# Fitting a nanobody to a DUF2795 protein

The starting design is a 114-residue nanobody that sits across two loops and a neighbouring helix of its target, a DUF2795 domain-containing protein from Methanosarcina horonobensis. All structures and binding outcomes here are computed rather than measured.

Target: MPVSAGVRKHKIWGKTMQTSPASVQKTLKDIEYPAEKRDLVEHARQHDASDDVINAIKNLPDKAYTSAADVNKELEDK

Starting nanobody: QVQLQESGGGLVQAGGSLRLSCAASGSTFSIRSMGWYRQAPGKQREFVAISWGSGNQVAGSVKGRFTISRDNAKNTVYLQMNSLEPEDTAVYYCNVKTDLGRYWGQGTQVTVSA

Predicted complex (target, then binder):
Amino acid sequence: MPVSAGVRKHKIWGKTMQTSPASVQKTLKDIEYPAEKRDLVEHARQHDASDDVINAIKNLPDKAYTSAADVNKELEDK
Amino acid sequence: QVQLQESGGGLVQAGGSLRLSCAASGSTFSIRSMGWYRQAPGKQREFVAISWGSGNQVAGSVKGRFTISRDNAKNTVYLQMNSLEPEDTAVYYCNVKTDLGRYWGQGTQVTVSA
Repeated sequence: MPVSAGVRKHKIWGKTMQTSPASVQKTLKDIEYPAEKRDLVEHARQHDASDDVINAIKNLPDKAYTSAADVNKELEDK
Repeated sequence: QVQLQESGGGLVQAGGSLRLSCAASGSTFSIRSMGWYRQAPGKQREFVAISWGSGNQVAGSVKGRFTISRDNAKNTVYLQMNSLEPEDTAVYYCNVKTDLGRYWGQGTQVTVSA
């Protein structure tokens, strides 16, 4: 089944976790740049981000993130 | 604590060049990045360039015209701005990130006349 057809909350250990760039950016609103990955994770936790959002951020490359657009670029390359 | 000393701004004609400098002093052993942002009147502050331990990053809008370099012995970052255009007019801010936090310079005005 395509992932887009079945967003299932009960997919406990399946590899298909759906996190949109919009959800990540909503969580990272008001973050101060430049930021590294650990800063993004900390900010997301402080704003009650879901585990899916936090995991998406943890999977980003280790680099300096210089803007919201920079983060989006790396999310889209996944 | 980190103190920043910016220099090199000013007035230049279109097509000209400027070199900005930002020297960091104080608790500089933990510097992780040094870079530049700019803010034009009525616009949001935008990224220009950053030197990070894994390399340099430059905004697409200035790629090929601006170059960032760093002198680690002096804890100084440089922004070489070539082929300047009126739209480069802005206050340029040095940014330094350490293990202790983020530090911003007071800004230096760059004005590019037609």

Numbering is sequential along each chain, not by an antibody scheme, and residues are the nanobody's unless labelled as the target's.

Framework Y37 and F47, CDR2's I50, W52 and Q57, and CDR3's N95 cover the loop surface around target P34, A64 and T66. R32, K97 and D99 form salt bridges with target E36, D39 and R38, respectively, while R102 hydrogen-bonds to the backbone of target P34. Each mutant is built on and compared with the parent, meaning the best design so far.

## CDR2 and CDR1 over the target loops

W52L with G53P, both in CDR2, is expected to weaken binding. W52 rests against target E36 and A64, while G53 has no steady partner. The mutant cannot be placed reliably, so a lost ring and a stiffened loop are only possible causes.

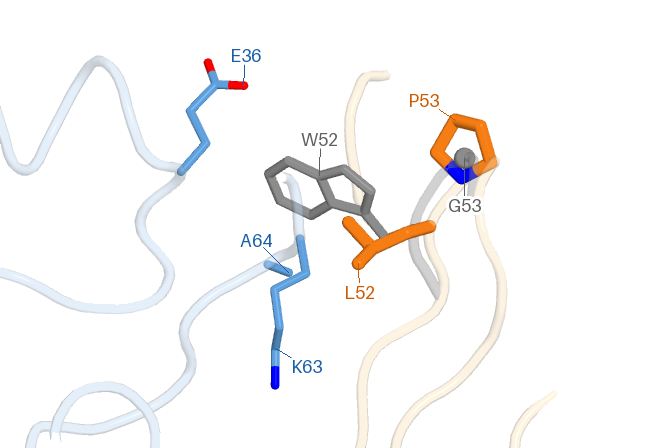
W52L and G53P are overlaid on the parent's pose beside target E36, K63 and A64, with old side chains gray, new ones orange and target residues blue. Dashes in these pictures mark polar contacts in a single prediction; the discussion ignores those that don't recur across predictions.

For S33I in CDR1, we'd expect stronger binding than the parent's. Serine makes no lasting contact, whereas isoleucine touches target P34, A35, E36 and A64. It probably fills a gap between the two target loops, outweighing a few contacts lost by CDR2. This mutant becomes the parent.

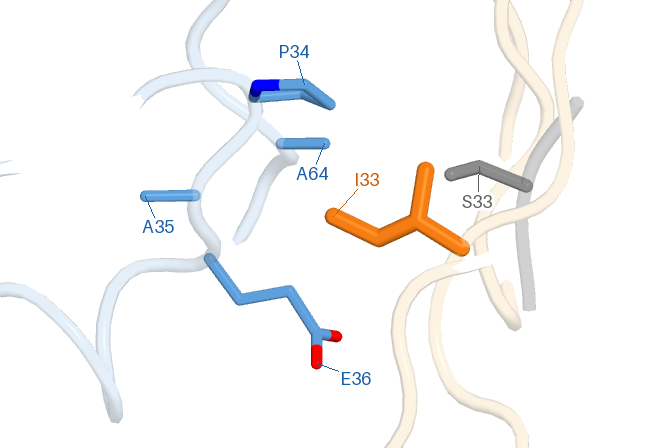
S33I is shown with target P34, A35, E36 and A64.

With Q57S in CDR2, predicted affinity stays level. Glutamine only grazes target K63, A64, T66 and D70 in this parent, so little seems lost when the shorter serine falls out of reach. Q57 stays.

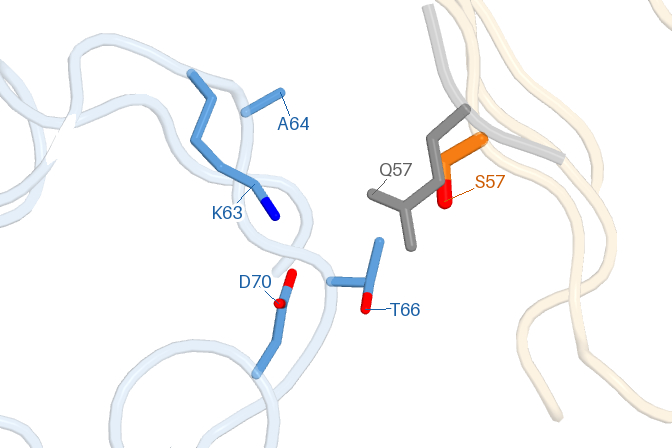
Q57S is shown with target K63, A64, T66 and D70.

## CDR3 and the surrounding loops

A note on N95R in CDR3: it improves predicted affinity. Asparagine just brushes target P34, but arginine lies against it and hydrogen-bonds to the backbone of target Y33. A long side chain with a donor at its tip appears to suit this loop. K97 also gains a salt bridge to target E36, and R95 is carried forward.

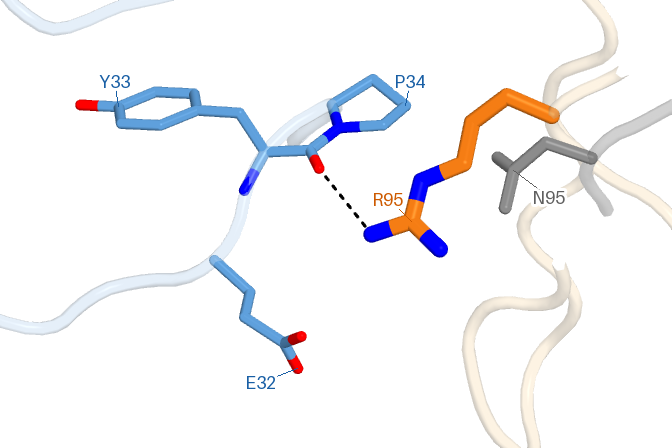
N95R is shown with target E32, Y33 and P34.

G53S in CDR2 is worth a look, because it doesn't move predicted binding. Neither residue engages the target, suggesting that a small side chain is tolerated here. The parent is unchanged.

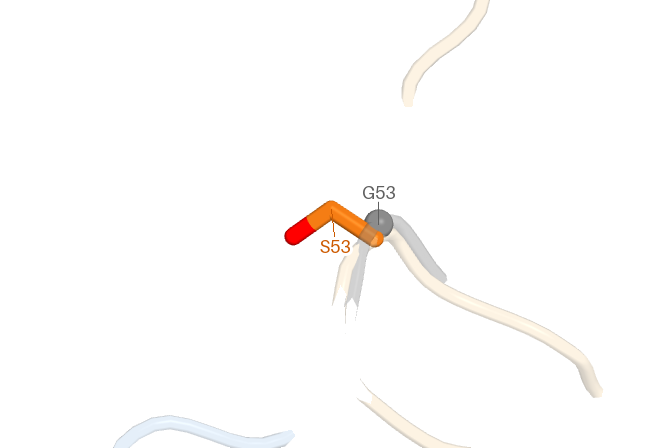
G53S is shown with no target residue close enough to draw.

As a result of I33V, R95Q and R102K, predicted affinity decreases. Valine loses target A35, and glutamine loses the backbone bond to target Y33. K102 picks up that bond but gives up arginine's salt bridges to target E32 and D39 and its backbone bonds to target E32 and P34. Any of these losses could matter, and the set is dropped.

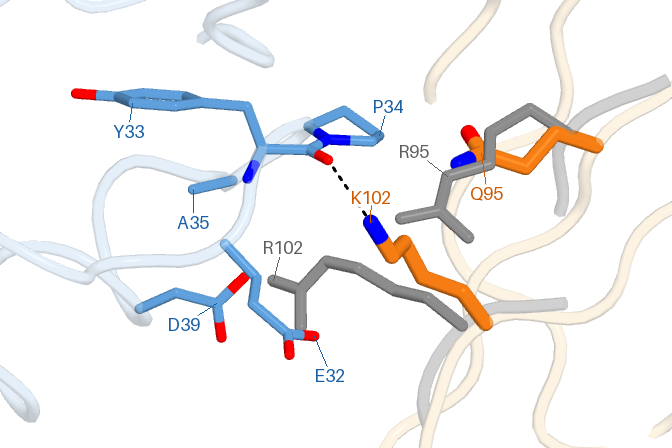
R102K and R95Q are shown with target E32, Y33, P34, A35 and D39.

F29D with S30G is expected to leave binding as is. These CDR1 positions have no steady target contact before or after, and the pair is not kept.

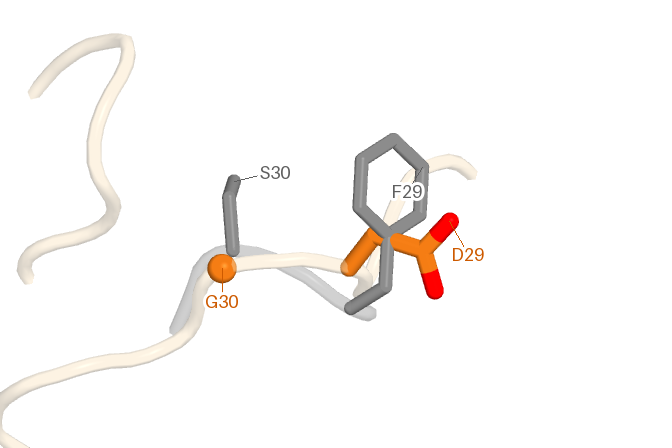
F29D and S30G are shown with no target residue in drawing range.

For I33V, I50T and R95K together, we'd expect far weaker binding than the parent's. All three original side chains touch target P34, and I50 also meets target T66. No dependable pose emerges for the mutant. Trimming so much of the cover around the proline may be the problem.

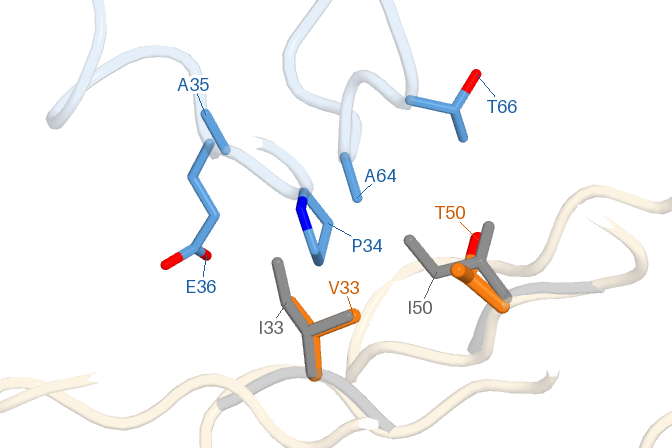
I33V and I50T are overlaid on the parent's pose beside target P34, A35, E36, A64 and T66.

## The charged rim and the packed centre

With R32D, W52M and Q57K, predicted affinity falls. In CDR1, a salt bridge to target E36 becomes a meeting of two negative charges. In CDR2, methionine keeps target A64 but loses target K63, and K57 pairs with target D70 while sitting near the positive target K63. Repulsion plausibly outweighs the new bridge.

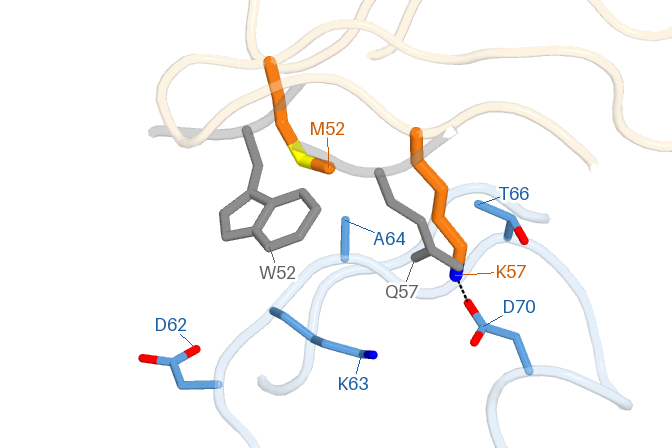
Q57K and W52M are shown with target D62, K63, A64, T66 and D70.

A note on L100R in CDR3: it leaves predicted affinity as is. Neither side chain holds a target contact, so the added charge apparently finds no partner. L100 stays.

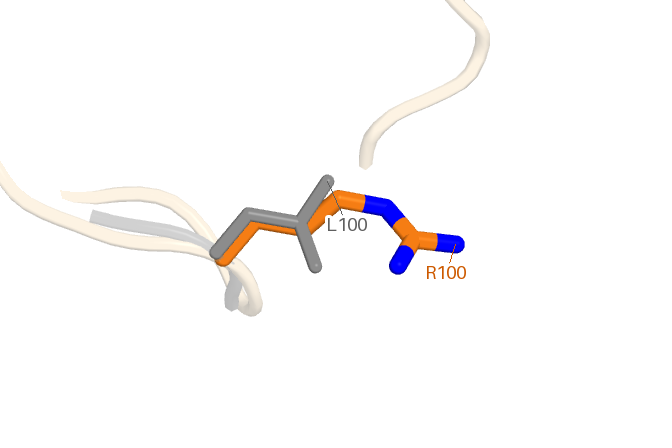
L100R is shown with no target residue near enough to include.

R32I with K97N and R102M is worth a look, because it greatly impairs predicted binding. The three basic residues, from CDR1 and CDR3, form the parent's salt bridges to target E32, E36 and D39. The mutant's placement is uncertain, but leaving those acids unpaired is a likely cost.

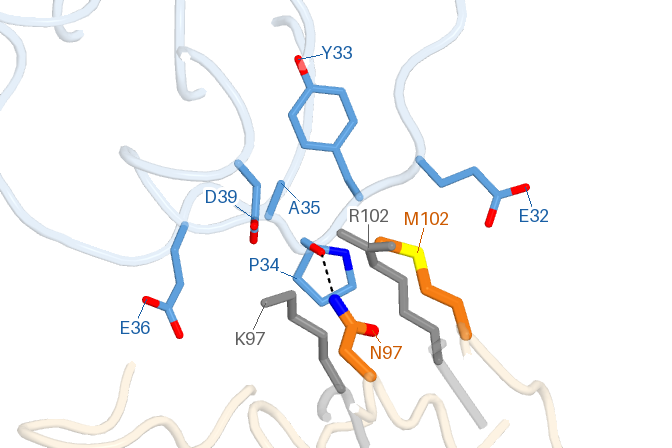
R102M and K97N are shown with target E32, Y33, P34, A35, E36 and D39.

As a result of I33W, Q57W and R95F, predicted affinity decreases sharply. In the parent, I33 and R95 fit against the loop around target P34, and Q57 hydrogen-bonds to target K63. Three large rings may crowd the site and cost polar bonds, though there is no trustworthy pose to check.

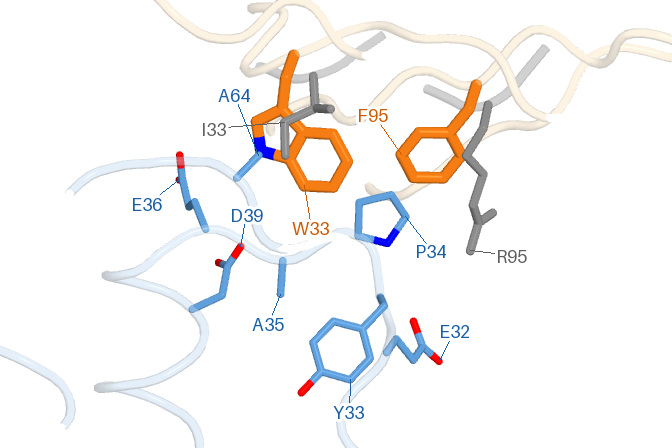
I33W and R95F are shown with target E32, Y33, P34, A35, E36, D39 and A64.

## Along the target's loop backbones

W52Y, G53S and K97L together are expected to improve binding. Tyrosine keeps tryptophan's contacts with target K63 and A64 and adds a hydrogen bond to the latter's backbone. Y37 and Q57 also bond to the backbone of that loop, while S53 has no steady partner.

Leucine gives up lysine's salt bridges to target E36 and D39 and only skims the surface, but R32 takes over the pairing with target D39. The backbone bonds may explain the gain, although no single replacement can be credited. All three enter the parent.

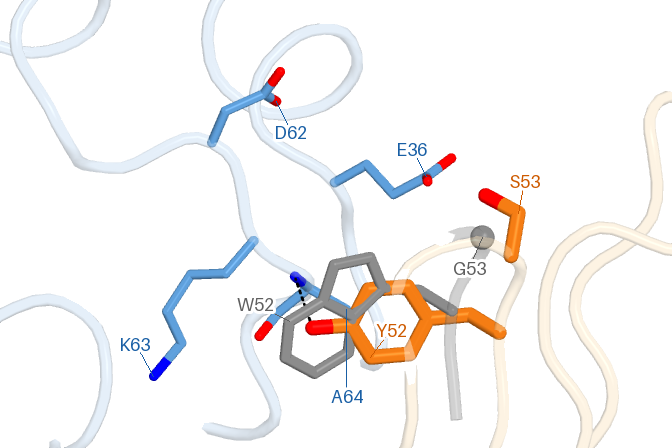
W52Y and G53S are shown with target E36, D62, K63 and A64.

For R95N with L97K, which restores the starting CDR3, we'd expect much weaker binding. Asparagine still touches target P34 but lacks arginine's backbone bond to target Y33 and the salt bridge it now makes with target E32. K97, like the leucine, only grazes target P34 and D39, without recovering its earlier bridges.

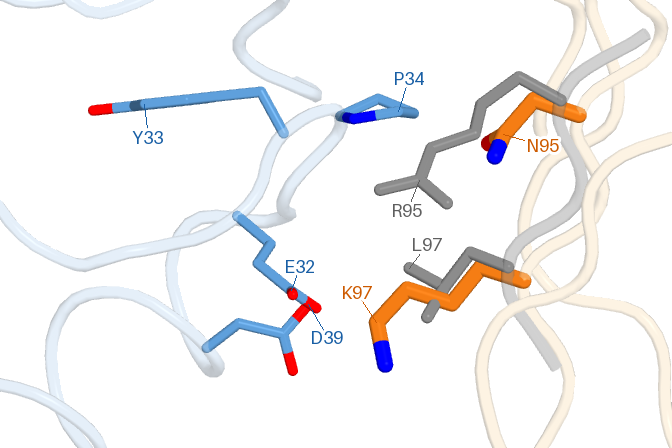
R95N and L97K are shown with target E32, Y33, P34 and D39.

With R95F and R102K, predicted affinity falls steeply. Phenylalanine preserves contact with target P34, and lysine preserves the backbone bonds to target E32 and P34. Gone are the salt bridges to target E32 and D39, the bond to target Y33, and Y52's bond to target A64. Covering the proline seems not to be enough.

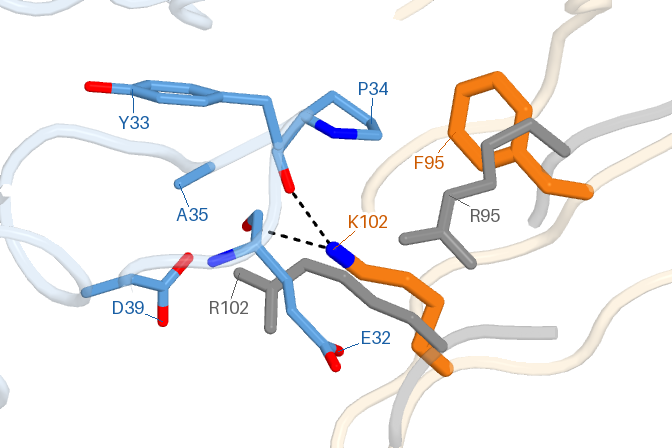
R102K and R95F are shown with target E32, Y33, P34, A35 and D39.

## The outer loops and the proline contact

A note on F29D in CDR1 with S54G in CDR2: the pair improves predicted affinity. Neither position has a steady target contact before or after, and R102 loses its bridge to target D39, so the contacts don't explain the gain. Both replacements are carried forward.

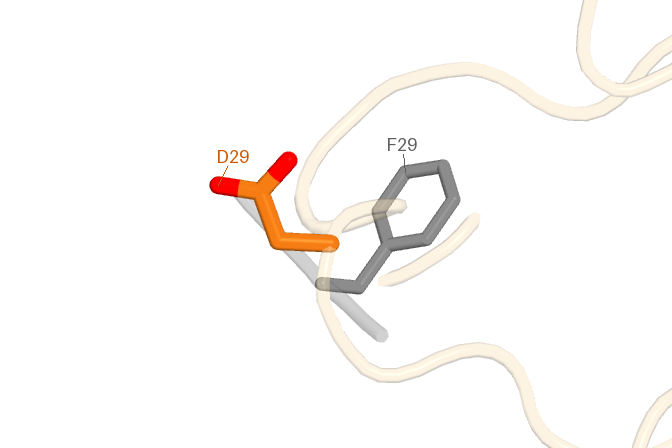
F29D is shown with no target residue close enough to draw.

I33F with L97I is worth a look, because it severely impairs predicted binding. Both parent residues rest on target P34, as do their replacements, and phenylalanine also reaches target A35, E36 and A64. Meanwhile I50 shifts from target T66 to target P34. The ring may push the interface out of its preferred fit, but the change in branching at 97 could also contribute.

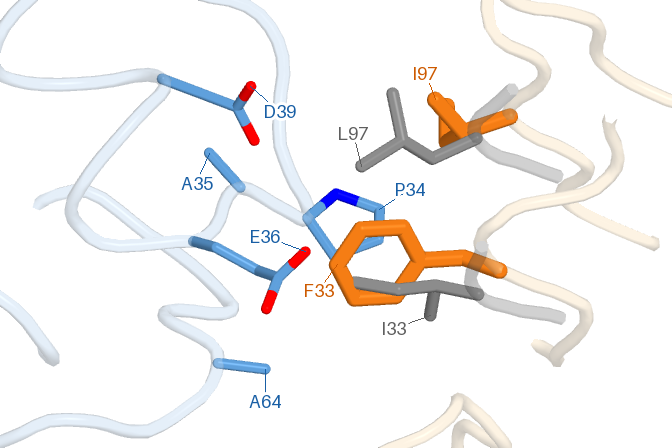
I33F and L97I are shown with target P34, A35, E36, D39 and A64.

## The whole interface

The best design overall carries F29D, S33I, W52Y, G53S, S54G, N95R and K97L. It is predicted to bind far better than the start, with a confidently modelled interface.

Final nanobody: QVQLQESGGGLVQAGGSLRLSCAASGSTDSIRIMGWYRQAPGKQREFVAISYSGGNQVAGSVKGRFTISRDNAKNTVYLQMNSLEPEDTAVYYCRVLTDLGRYWGQGTQVTVSA

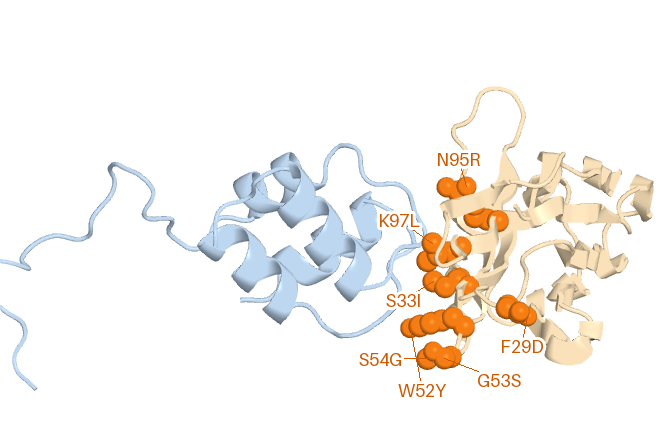
The final complex has the target in pale blue and the nanobody in pale orange, with side chains that differ from the start as orange spheres.

The predictions favor a close fit around target P34, supplied by I33, Y37, R95 and L97. The clearest evidence, from single replacements, supports a medium-sized hydrophobe, isoleucine, at 33 and an arginine at 95 that can reach the target backbone. On the other loop, the favored design has hydrophobic F47 and I50 against target T66, with aromatic Y52 and polar Q57 bonding to the backbone of target A64.

Charge is favored where it has a partner: R32 with target E36 and D39, R95 with target E32, and D99 with target R38. R102 adds backbone bonds alongside them.

The things to avoid come from combined replacements, so individual blame is uncertain. The predictions disfavor removing the arginines at 32, 95 and 102, placing an acid beside target E36, shrinking the cover around target P34, putting aromatic rings at 33 or 95, and giving up the ring at 52.